The starting design was an antibody Fv directed at a lipoyl-binding domain-containing protein from an unclassified Planctomycetota bacterium.

Target sequence: MTIKDRDIGIIVDRWTVPVYPPSTGRILEWYGKDYLYVRKGEPLYQFKYYVMQIKEDVPSPVTGILRIFVRADPDTDISTVTRIAEIKMDIPI

Starting design: VH: QVQLVQSGAEVKKPGSSVKVSCKASGYTFTDHFMNWVRQAPGQGLEWMGEINPEPDLTYYNEKFKAKATITADKSTSTAYMELSSLRSEDTAVYYCARPIYSAGQGNGYWGQGTTVTVSS VL: DIQMTQSPSSLSASVGDRVTITCRASQDIRDYLNWYQQKPGKAPKLLIYYANNLESGVPSRFSGSGSGTDFTFTISSLQPEDIATYFCQQEKRYPYTFGGGTKVEIK

This is the structural model for those sequences.
């Protein structure tokens, strides 16, 4: 199931899961698309760690609708306190 | 609906500054980035930068980083771009634009443009 | 910066013709490519996002295709109201660069 744009009628209030980067580093690329569905465990973004300089695909922690707050920027480091996205779940636990 | 209303045309002398405003309505201002795009007379489009009003993060095209300062006022739902040390080559139409999604691909909503003319 | 090479820079065609405009990115941008139409004195109008998704209210004669570095924009049957300049834009990496534009005119 995908959501094509924000004009699709009624939005039901849902659980919101904040997304923080795994470490100090930078987002090289988003695999998830803004306002589209992402599934738990699927690659969400590619992250380059500041200290180790390794690249890893970071998976989505939950299933829901993605909202991106921080764009990919291979030249700018961010920290673990930066909320980079949120995912709005449509199924409570 | 979504509207972006920009401040009026400006005629400025070299060395001065100008602050262009972009008043947003019809949506939650903090849910979407705001982009700035310029177009010199008879020329193509240039992406200048963007701001996420919350958590107030600003990104610049390096070409314009020393020229432009992009800000937002959440209380009035207004984005601003200030151009400093104006020169004749800064003469252009300046647009604000909002993505169809939060940060997503493509600016679906545009201001009417603000013409800034720099001449002595 | 990712350079966007758009071609042709201008073209002239008859009503009903198929018009094709291309954009080439200097590096892989996957499907992070938008197409805009701009009529004289007006702000740009988004036609296509994510390379091939038609924006709401855009006529079906407009389409986009491609991924990676090579992208194509097509008007299947040119209409008089399609006289405009068309721009591609990548949104993979800052700065989000535009192509140089293609001016489309009627013969």
């Amino acid at each position: 199931m995908t959501i094509k744009d924000r004009d699709i009628g009624i939005i039901v209030d849902r659980w919101t899961v904040p997304v923080y980067p795994p470490s100090t580093g930078r987002i090289l690329e988003w695999y998830g698309k803004d306002y589209l569905y992402v599934r738990k465990g699927e690659p969400l973004y590619q992250f380059k760690y500041y200290v180790m300089q390794i690249k890893e695909d970071v998976p989505s922690p939950v299933t829901g609708i993605l909202r991106i707050f921080v764009r990919a920027d291979p030249d700018t480091d961010i920290s673990t306190v930066t909320r980079i996205a949120e995912i709005k779940m449509d199924i409570p636990i | 609906q979504v509207q972006l209303v920009q401040s009026g045309a400006e005629v400025k002398k070299p060395g001065s500054s100008v602050k262009v405003s972009c008043k947003a309505s019809g949506y939650t201002f903090t849910d979407h980035f705001m982009n700035w795009v310029r177009q010199a007379p008879g020329q193509g489009l240039e992406w200048m930068g963007e701001i996420n009003p919350e958590p107030d993060l600003t990104y610049y095209n390096e070409k314009f980083k020393a020229k432009a300062t992009i800000t937002a006022d959440k209380s009035t739902s207004t984005a601003y771009m200030e151009l400093s040390s104006l020169r004749s080559e800064d003469t252009a139409v300046y647009y604000c634009a909002r993505p169809i999604y939060s940060a997503g691909q493509g600016n679906g909503y545009w201001g009417q443009g603000t013409t800034v003319t720099v001449s002595s | 910066d990712i350079q966007m090479t758009q071609s042709p820079s201008s073209l002239s065609a008859s009503v009903g013709d198929r018009v094709t405009i291309t954009c080439r990115a200097s590096q892989d941008i996957r499907d992070y490519l938008n197409w805009y139409q701009q009529k004289p004195g007006k702000a740009p109008k988004l036609l296509i996002y994510y390379a091939n998704n038609l924006e709401s209210g855009v006529p079906s004669r407009f389409s986009g295709s491609g991924s990676g570095t090579d992208f194509t924009f097509t008007i299947s049957s040119l209409q008089p109201e399609d006289i405009a300049t068309y721009f591609c834009q990548q949104e993979k990496r800052y700065p989000y660069t535009f192509g140089g534009g293609t001016k489309v005119e009627i013969k």

Binder residues are marked heavy or light, and numbering runs sequentially along each chain. Every structure and outcome here was predicted by computer, and none was measured in a laboratory.

The Fv closed around target R71, which formed salt bridges with heavy E50 and light E91 and lay against heavy F33 and light Y96. The backbone of CDR-H3 hydrogen-bonded to target D34. Further salt bridges joined heavy D31 to target R67, light D31 to target K33, and light R30 and K92 to target E29.

## Variant 1: heavy H32E

Heavy H32, in CDR-H1, had no lasting contact with the target. With glutamate there, predicted affinity was lower, and the complex could not be placed reliably. The contacts did not explain the loss.

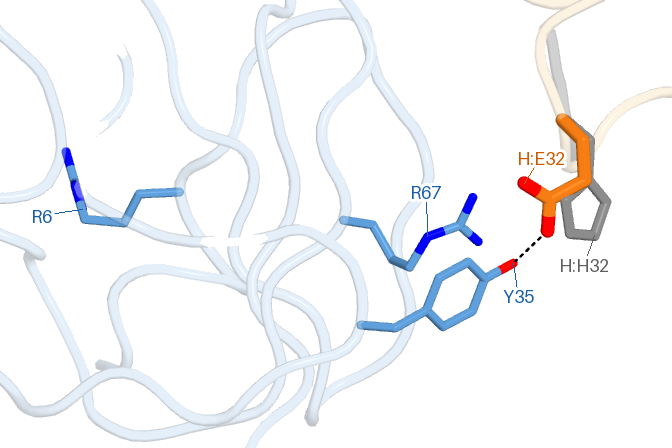
Heavy H32E is shown near target R6, Y35 and R67, with the old side chain gray, the new one orange and target residues blue. Throughout, dashed lines are the polar contacts of just the one model drawn; the text follows the consensus of the predictions, so the two can differ.

## Variant 2: heavy N52F and A103I, light E91Q

Heavy N52 hydrogen-bonded to the backbone of target F69, heavy A103 nestled against target I68 and R71, and light E91 paired with that arginine. Replacing all three made the modelled interaction much weaker, with no dependable pose. Added bulk, lost charge or both could have been responsible.

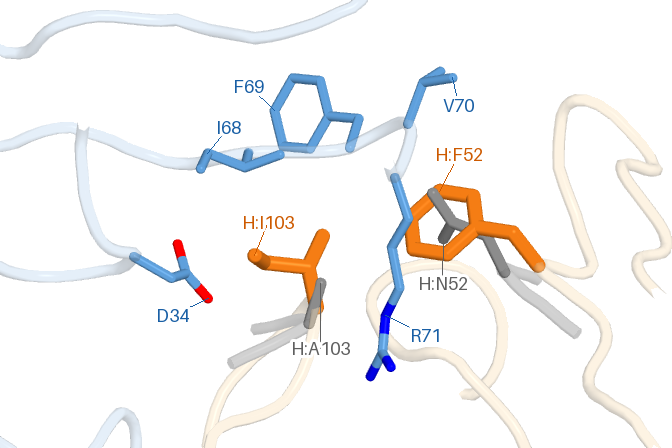
Heavy A103I and N52F are shown with target D34, I68, F69 and R71.

## Variant 3: light Y96E

Glutamate replaced the light Y96 ring that rested against target R71. The substitution was computed to be strongly unfavorable, and the binding geometry became uncertain. Already paired with acids, the arginine probably gained more from an aromatic wall than from another charge.

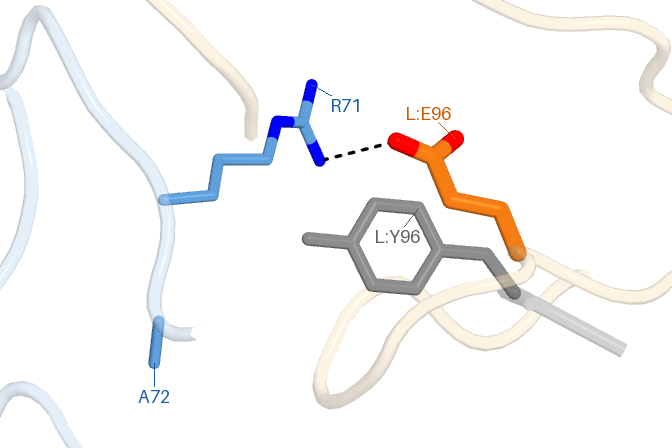
Light Y96E is shown beside target R71 and A72.

## Variant 4: heavy S102D

Heavy S102 hydrogen-bonded to the backbone of target I68 and, through its own backbone, to target D34. Aspartate gave far lower predicted affinity and no trustworthy pose. A carboxylate cannot donate a hydrogen bond as serine does, and target D34 may have repelled it.

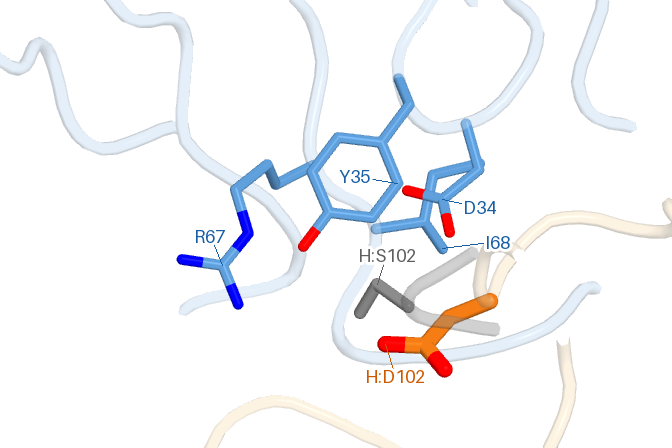
Heavy S102D is laid onto the earlier design's pose, near target D34, R67 and I68.

## Variant 5: heavy Y59F

This substitution removed the hydroxyl of heavy Y59, which only grazed target V70, R71 and D73. The modelled interaction became much weaker, and its geometry unclear. The hydroxyl may have had a polar role that those faint contacts did not reveal.

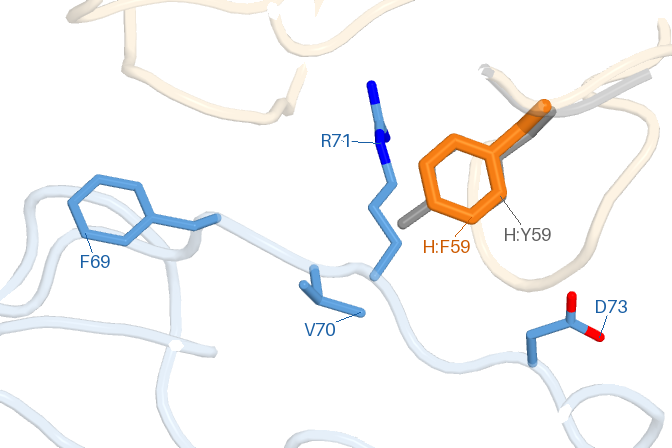
Heavy Y59F is shown with target V70, R71 and D73.

## Variant 6: heavy N52T

Threonine replaced the heavy N52 amide that bonded to the backbone of target F69. Predicted affinity fell, and no arrangement was reliable. Although polar, threonine may have been too short to make the same bond.

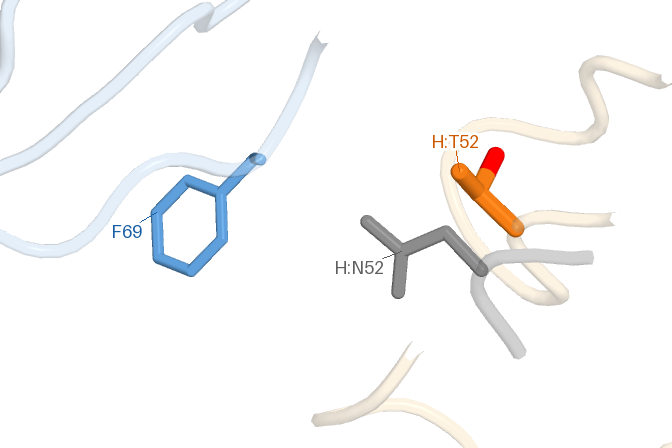
Heavy N52T is shown beside target F69.

## Variant 7: heavy Y101I

Heavy Y101 lay against target Y35. Isoleucine was computed to be highly unfavorable there, leaving the pose unresolved. A branched aliphatic side chain probably could not reproduce the broad contact between aromatic rings.

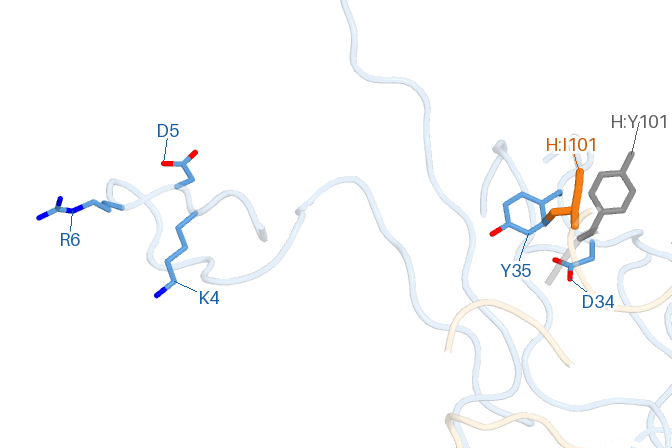
Heavy Y101I is shown with target R6, D34 and Y35.

## Variant 8: heavy Y59G, light R30Y and Y96V

Heavy Y59 and light Y96 bordered target R71, while light R30 paired with target E29 and touched target W30 and Y31. With all three substituted, predicted affinity dropped sharply and no pose was convincing. Losing the rings, the salt bridge or both could explain this. The starting sequence remained the working design.

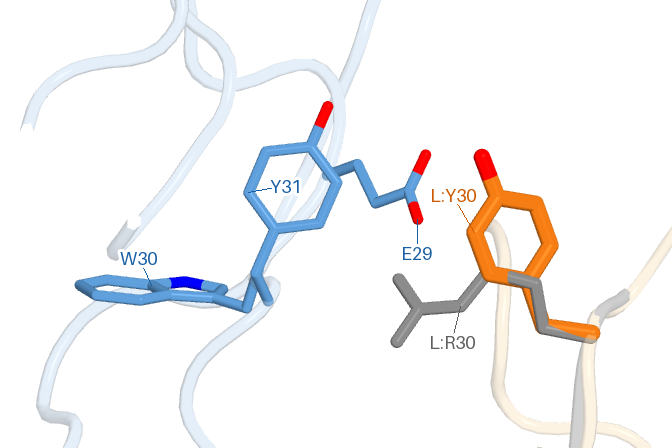
Light R30Y is laid onto the earlier design's pose, near target E29, W30 and Y31.

## Variant 9: heavy P55L and I100Q, light Y94H

Heavy P55 brushed target F69, heavy I100 had no stable target contact, and light Y94 leaned on target D73. The modelled interaction got stronger, and this variant became the working design. Heavy L55 now lay against target F69, light H94 met target R71, and heavy Q100 still had no steady partner. Better hydrophobic contact plausibly helped, although no substitution was tested alone.

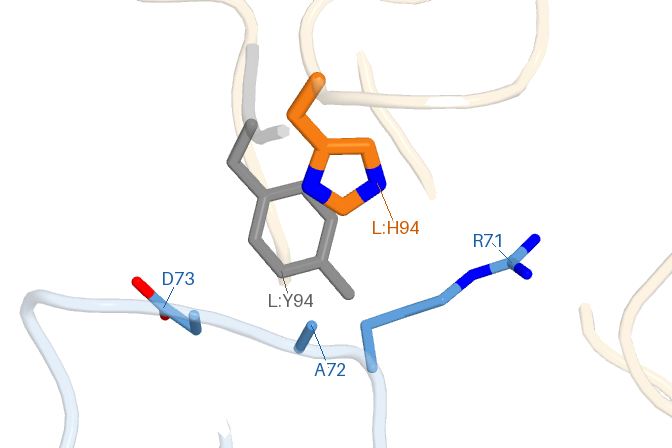
Light Y94H is shown with target R71, A72 and D73.

## Variant 10: heavy L55V

The leucine touching target F69 was shortened to valine, and predicted affinity was lower than for the working design. Heavy V55 kept no consistent target contact, suggesting that leucine's reach mattered.

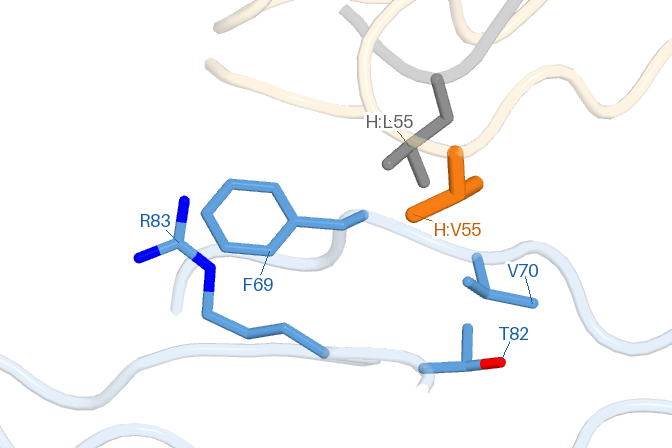
Heavy L55V is shown near target F69, V70 and R83.

## Variant 11: heavy N52L

Leucine replaced heavy N52, the hydrogen-bond partner of the target F69 backbone. The change was computed to be very unfavorable, and the complex had no settled geometry. Leucine is similar in size but nonpolar, so this result, like that for threonine, pointed to a need for the amide.

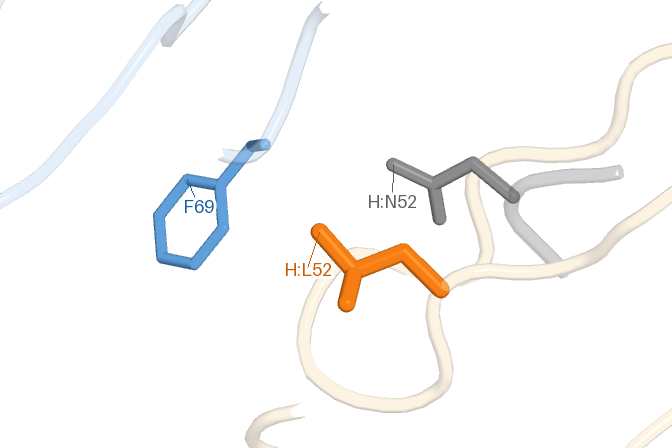
Heavy N52L is shown next to target F69.

## Variant 12: heavy A103Y

Heavy A103 fitted against target I68, and its backbone bonded to target D34 and R71. Tyrosine weakened the modelled interaction greatly and left no credible pose. The ring probably overfilled a space suited to a methyl group.

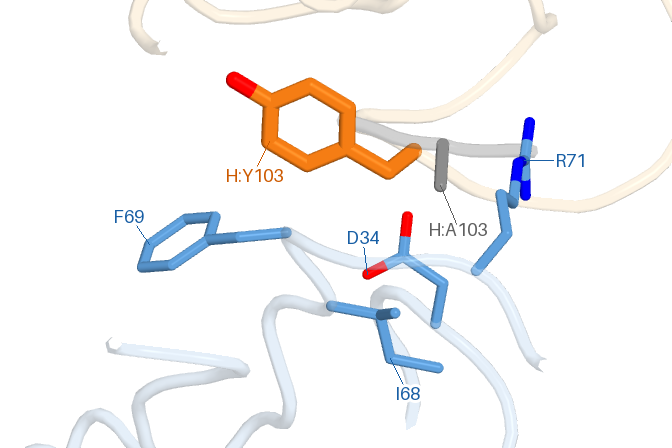
Heavy A103Y is shown among target D34, I68, F69 and R71.

## Variant 13: heavy Y101R

Arginine took the place of the heavy Y101 ring beside target Y35. Predicted affinity declined, although heavy R101 still contacted that residue. Its flat guanidinium group may have imitated a ring, which isoleucine could not do, but only in part.

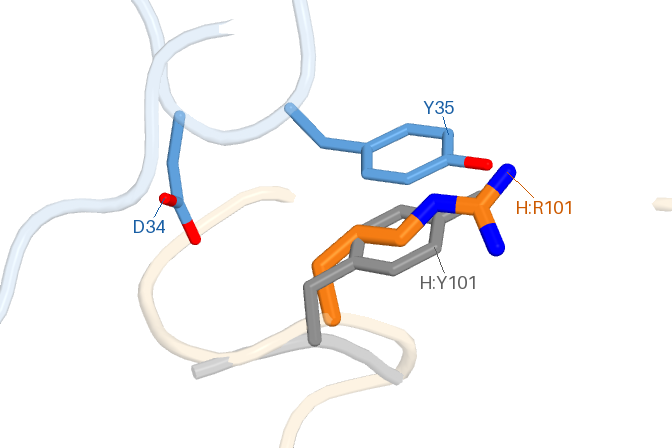
Heavy Y101R is shown with target D34 and Y35.

## Variant 14: heavy L55M and G104D, light Y50F

Heavy L55 touched target F69, and the heavy G104 backbone bonded to target D34. Light Y50 lay along target K33 and L36 and bonded to the target D34 backbone. Together, the substitutions were computed to be unfavorable.

Heavy M55 reached target F69 and V70. Heavy D104 kept the backbone bond and gained a salt bridge to target R71, but sat close to the negative charge of target D34, while light F50 lost its hydrogen bond. These costs may have outweighed the added contacts.

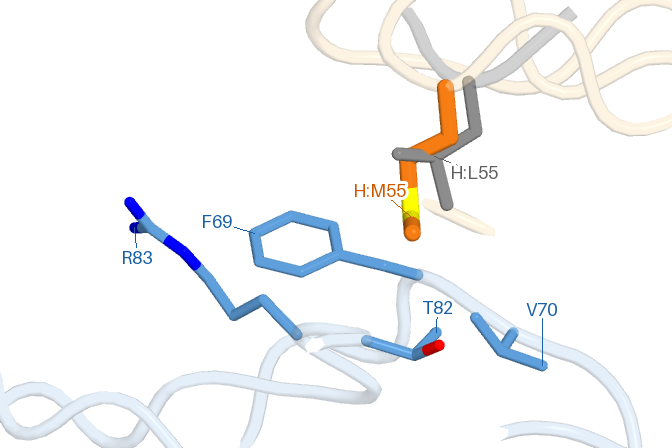
Heavy L55M is shown near target F69, V70 and R83.

## Variant 15: heavy D31Y, L55E and S102E

Heavy D31 paired with target R67, heavy L55 met target F69, and heavy S102 bonded to target D34 and I68. The variant had much lower predicted affinity and could not be positioned with confidence. A lost salt bridge, a charge beside a hydrophobic ring and an acid again at heavy 102 were all possible causes.

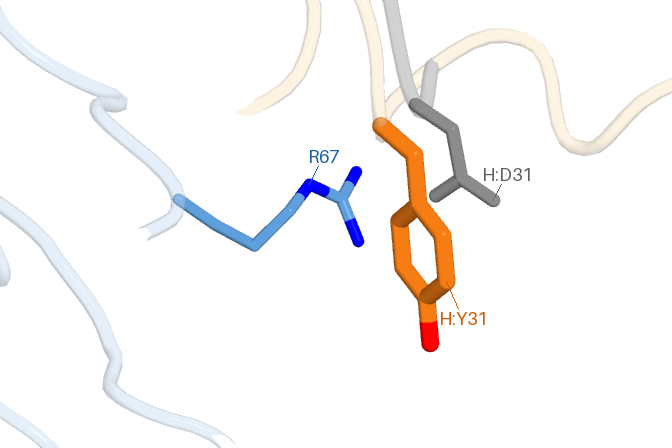
Heavy D31Y is shown beside target R67.

## Variant 16: light Y32M

Light Y32 rested on target K33. Methionine raised predicted affinity and was carried into the working design. Light M32 only skimmed the lysine, but elsewhere heavy D31 and A103 settled against target R67 and R71, respectively, and light H94 hydrogen-bonded to target D73. Removing the rigid ring may have let the Fv seat more closely.

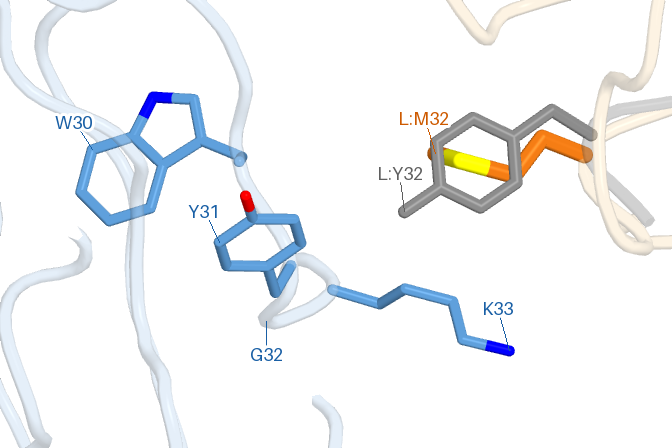
Light Y32M is shown with target W30, Y31 and K33.

## Variant 17: heavy F33Y

A hydroxyl was added to heavy F33, whose ring contacted target F69 and R71. Predicted affinity was essentially unchanged, and the working design kept phenylalanine. Heavy Y33 retained those contacts and hydrogen-bonded to the backbones of both residues, perhaps only repaying the cost of stripping water from the polar groups.

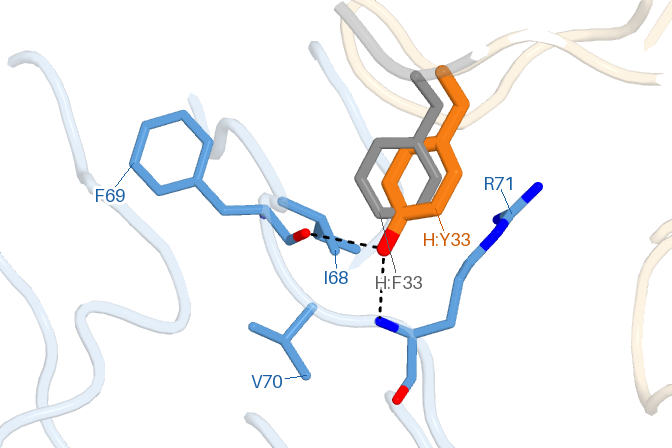
Heavy F33Y is shown with target F69, V70 and R71.

## Variant 18: light N53A

Light N53, in CDR-L2, had no persistent target contact. With alanine the modelled interaction grew stronger, and the substitution was kept. Light A53 had no regular contact either, but the target D34 backbone gained a hydrogen bond with light Y50 and lost one with heavy Q105. The benefit was presumably indirect, through adjustment of neighboring loops.

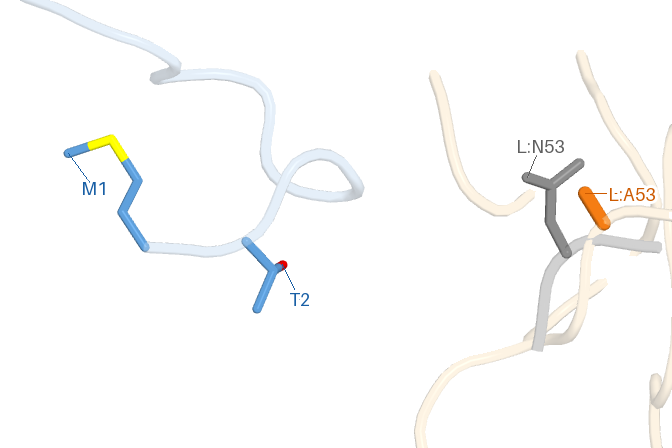
Light N53A is shown with target M1 and T2.

## The final design and what the target wants

The best design carried heavy P55L and I100Q and light Y32M, N53A and Y94H. Its predicted affinity was far higher than that of the starting design, and its interface was modelled with confidence.

Final design: VH: QVQLVQSGAEVKKPGSSVKVSCKASGYTFTDHFMNWVRQAPGQGLEWMGEINPELDLTYYNEKFKAKATITADKSTSTAYMELSSLRSEDTAVYYCARPQYSAGQGNGYWGQGTTVTVSS VL: DIQMTQSPSSLSASVGDRVTITCRASQDIRDMLNWYQQKPGKAPKLLIYYANALESGVPSRFSGSGSGTDFTFTISSLQPEDIATYFCQQEKRHPYTFGGGTKVEIK

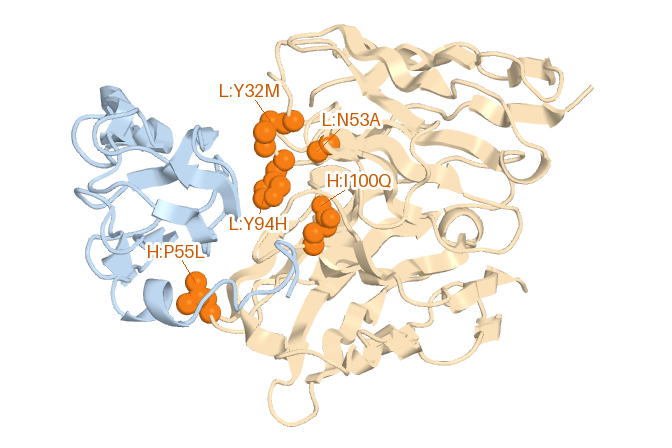
The whole final complex is shown with the target pale blue, the binder pale orange and the side chains that differ from the start as orange spheres.

The predictions favored enclosing target R71 with acids at heavy 50 and light 91 and aromatic rings at heavy 33 and light 96. They also favored tyrosine at heavy 59, which in the final complex hydrogen-bonded to that arginine's backbone. Target F69 was best served by asparagine at heavy 52 and a hydrophobic side chain with leucine's reach at heavy 55. In CDR-H3, the preferred pattern was tyrosine at heavy 101 against target Y35, followed by small serine, alanine and glycine residues presenting their backbone to target D34. Complementary charges for target E29, K33 and R67 remained in place.

The predictions argued against bulk at heavy 103, acids near target D34, and trading away the rings at heavy 101 and light 96 or the polar groups at heavy 52 and 59. They favored preserving this core and adjusting its margins, as at light 32 and 53, where a substitution could help without adding a contact of its own.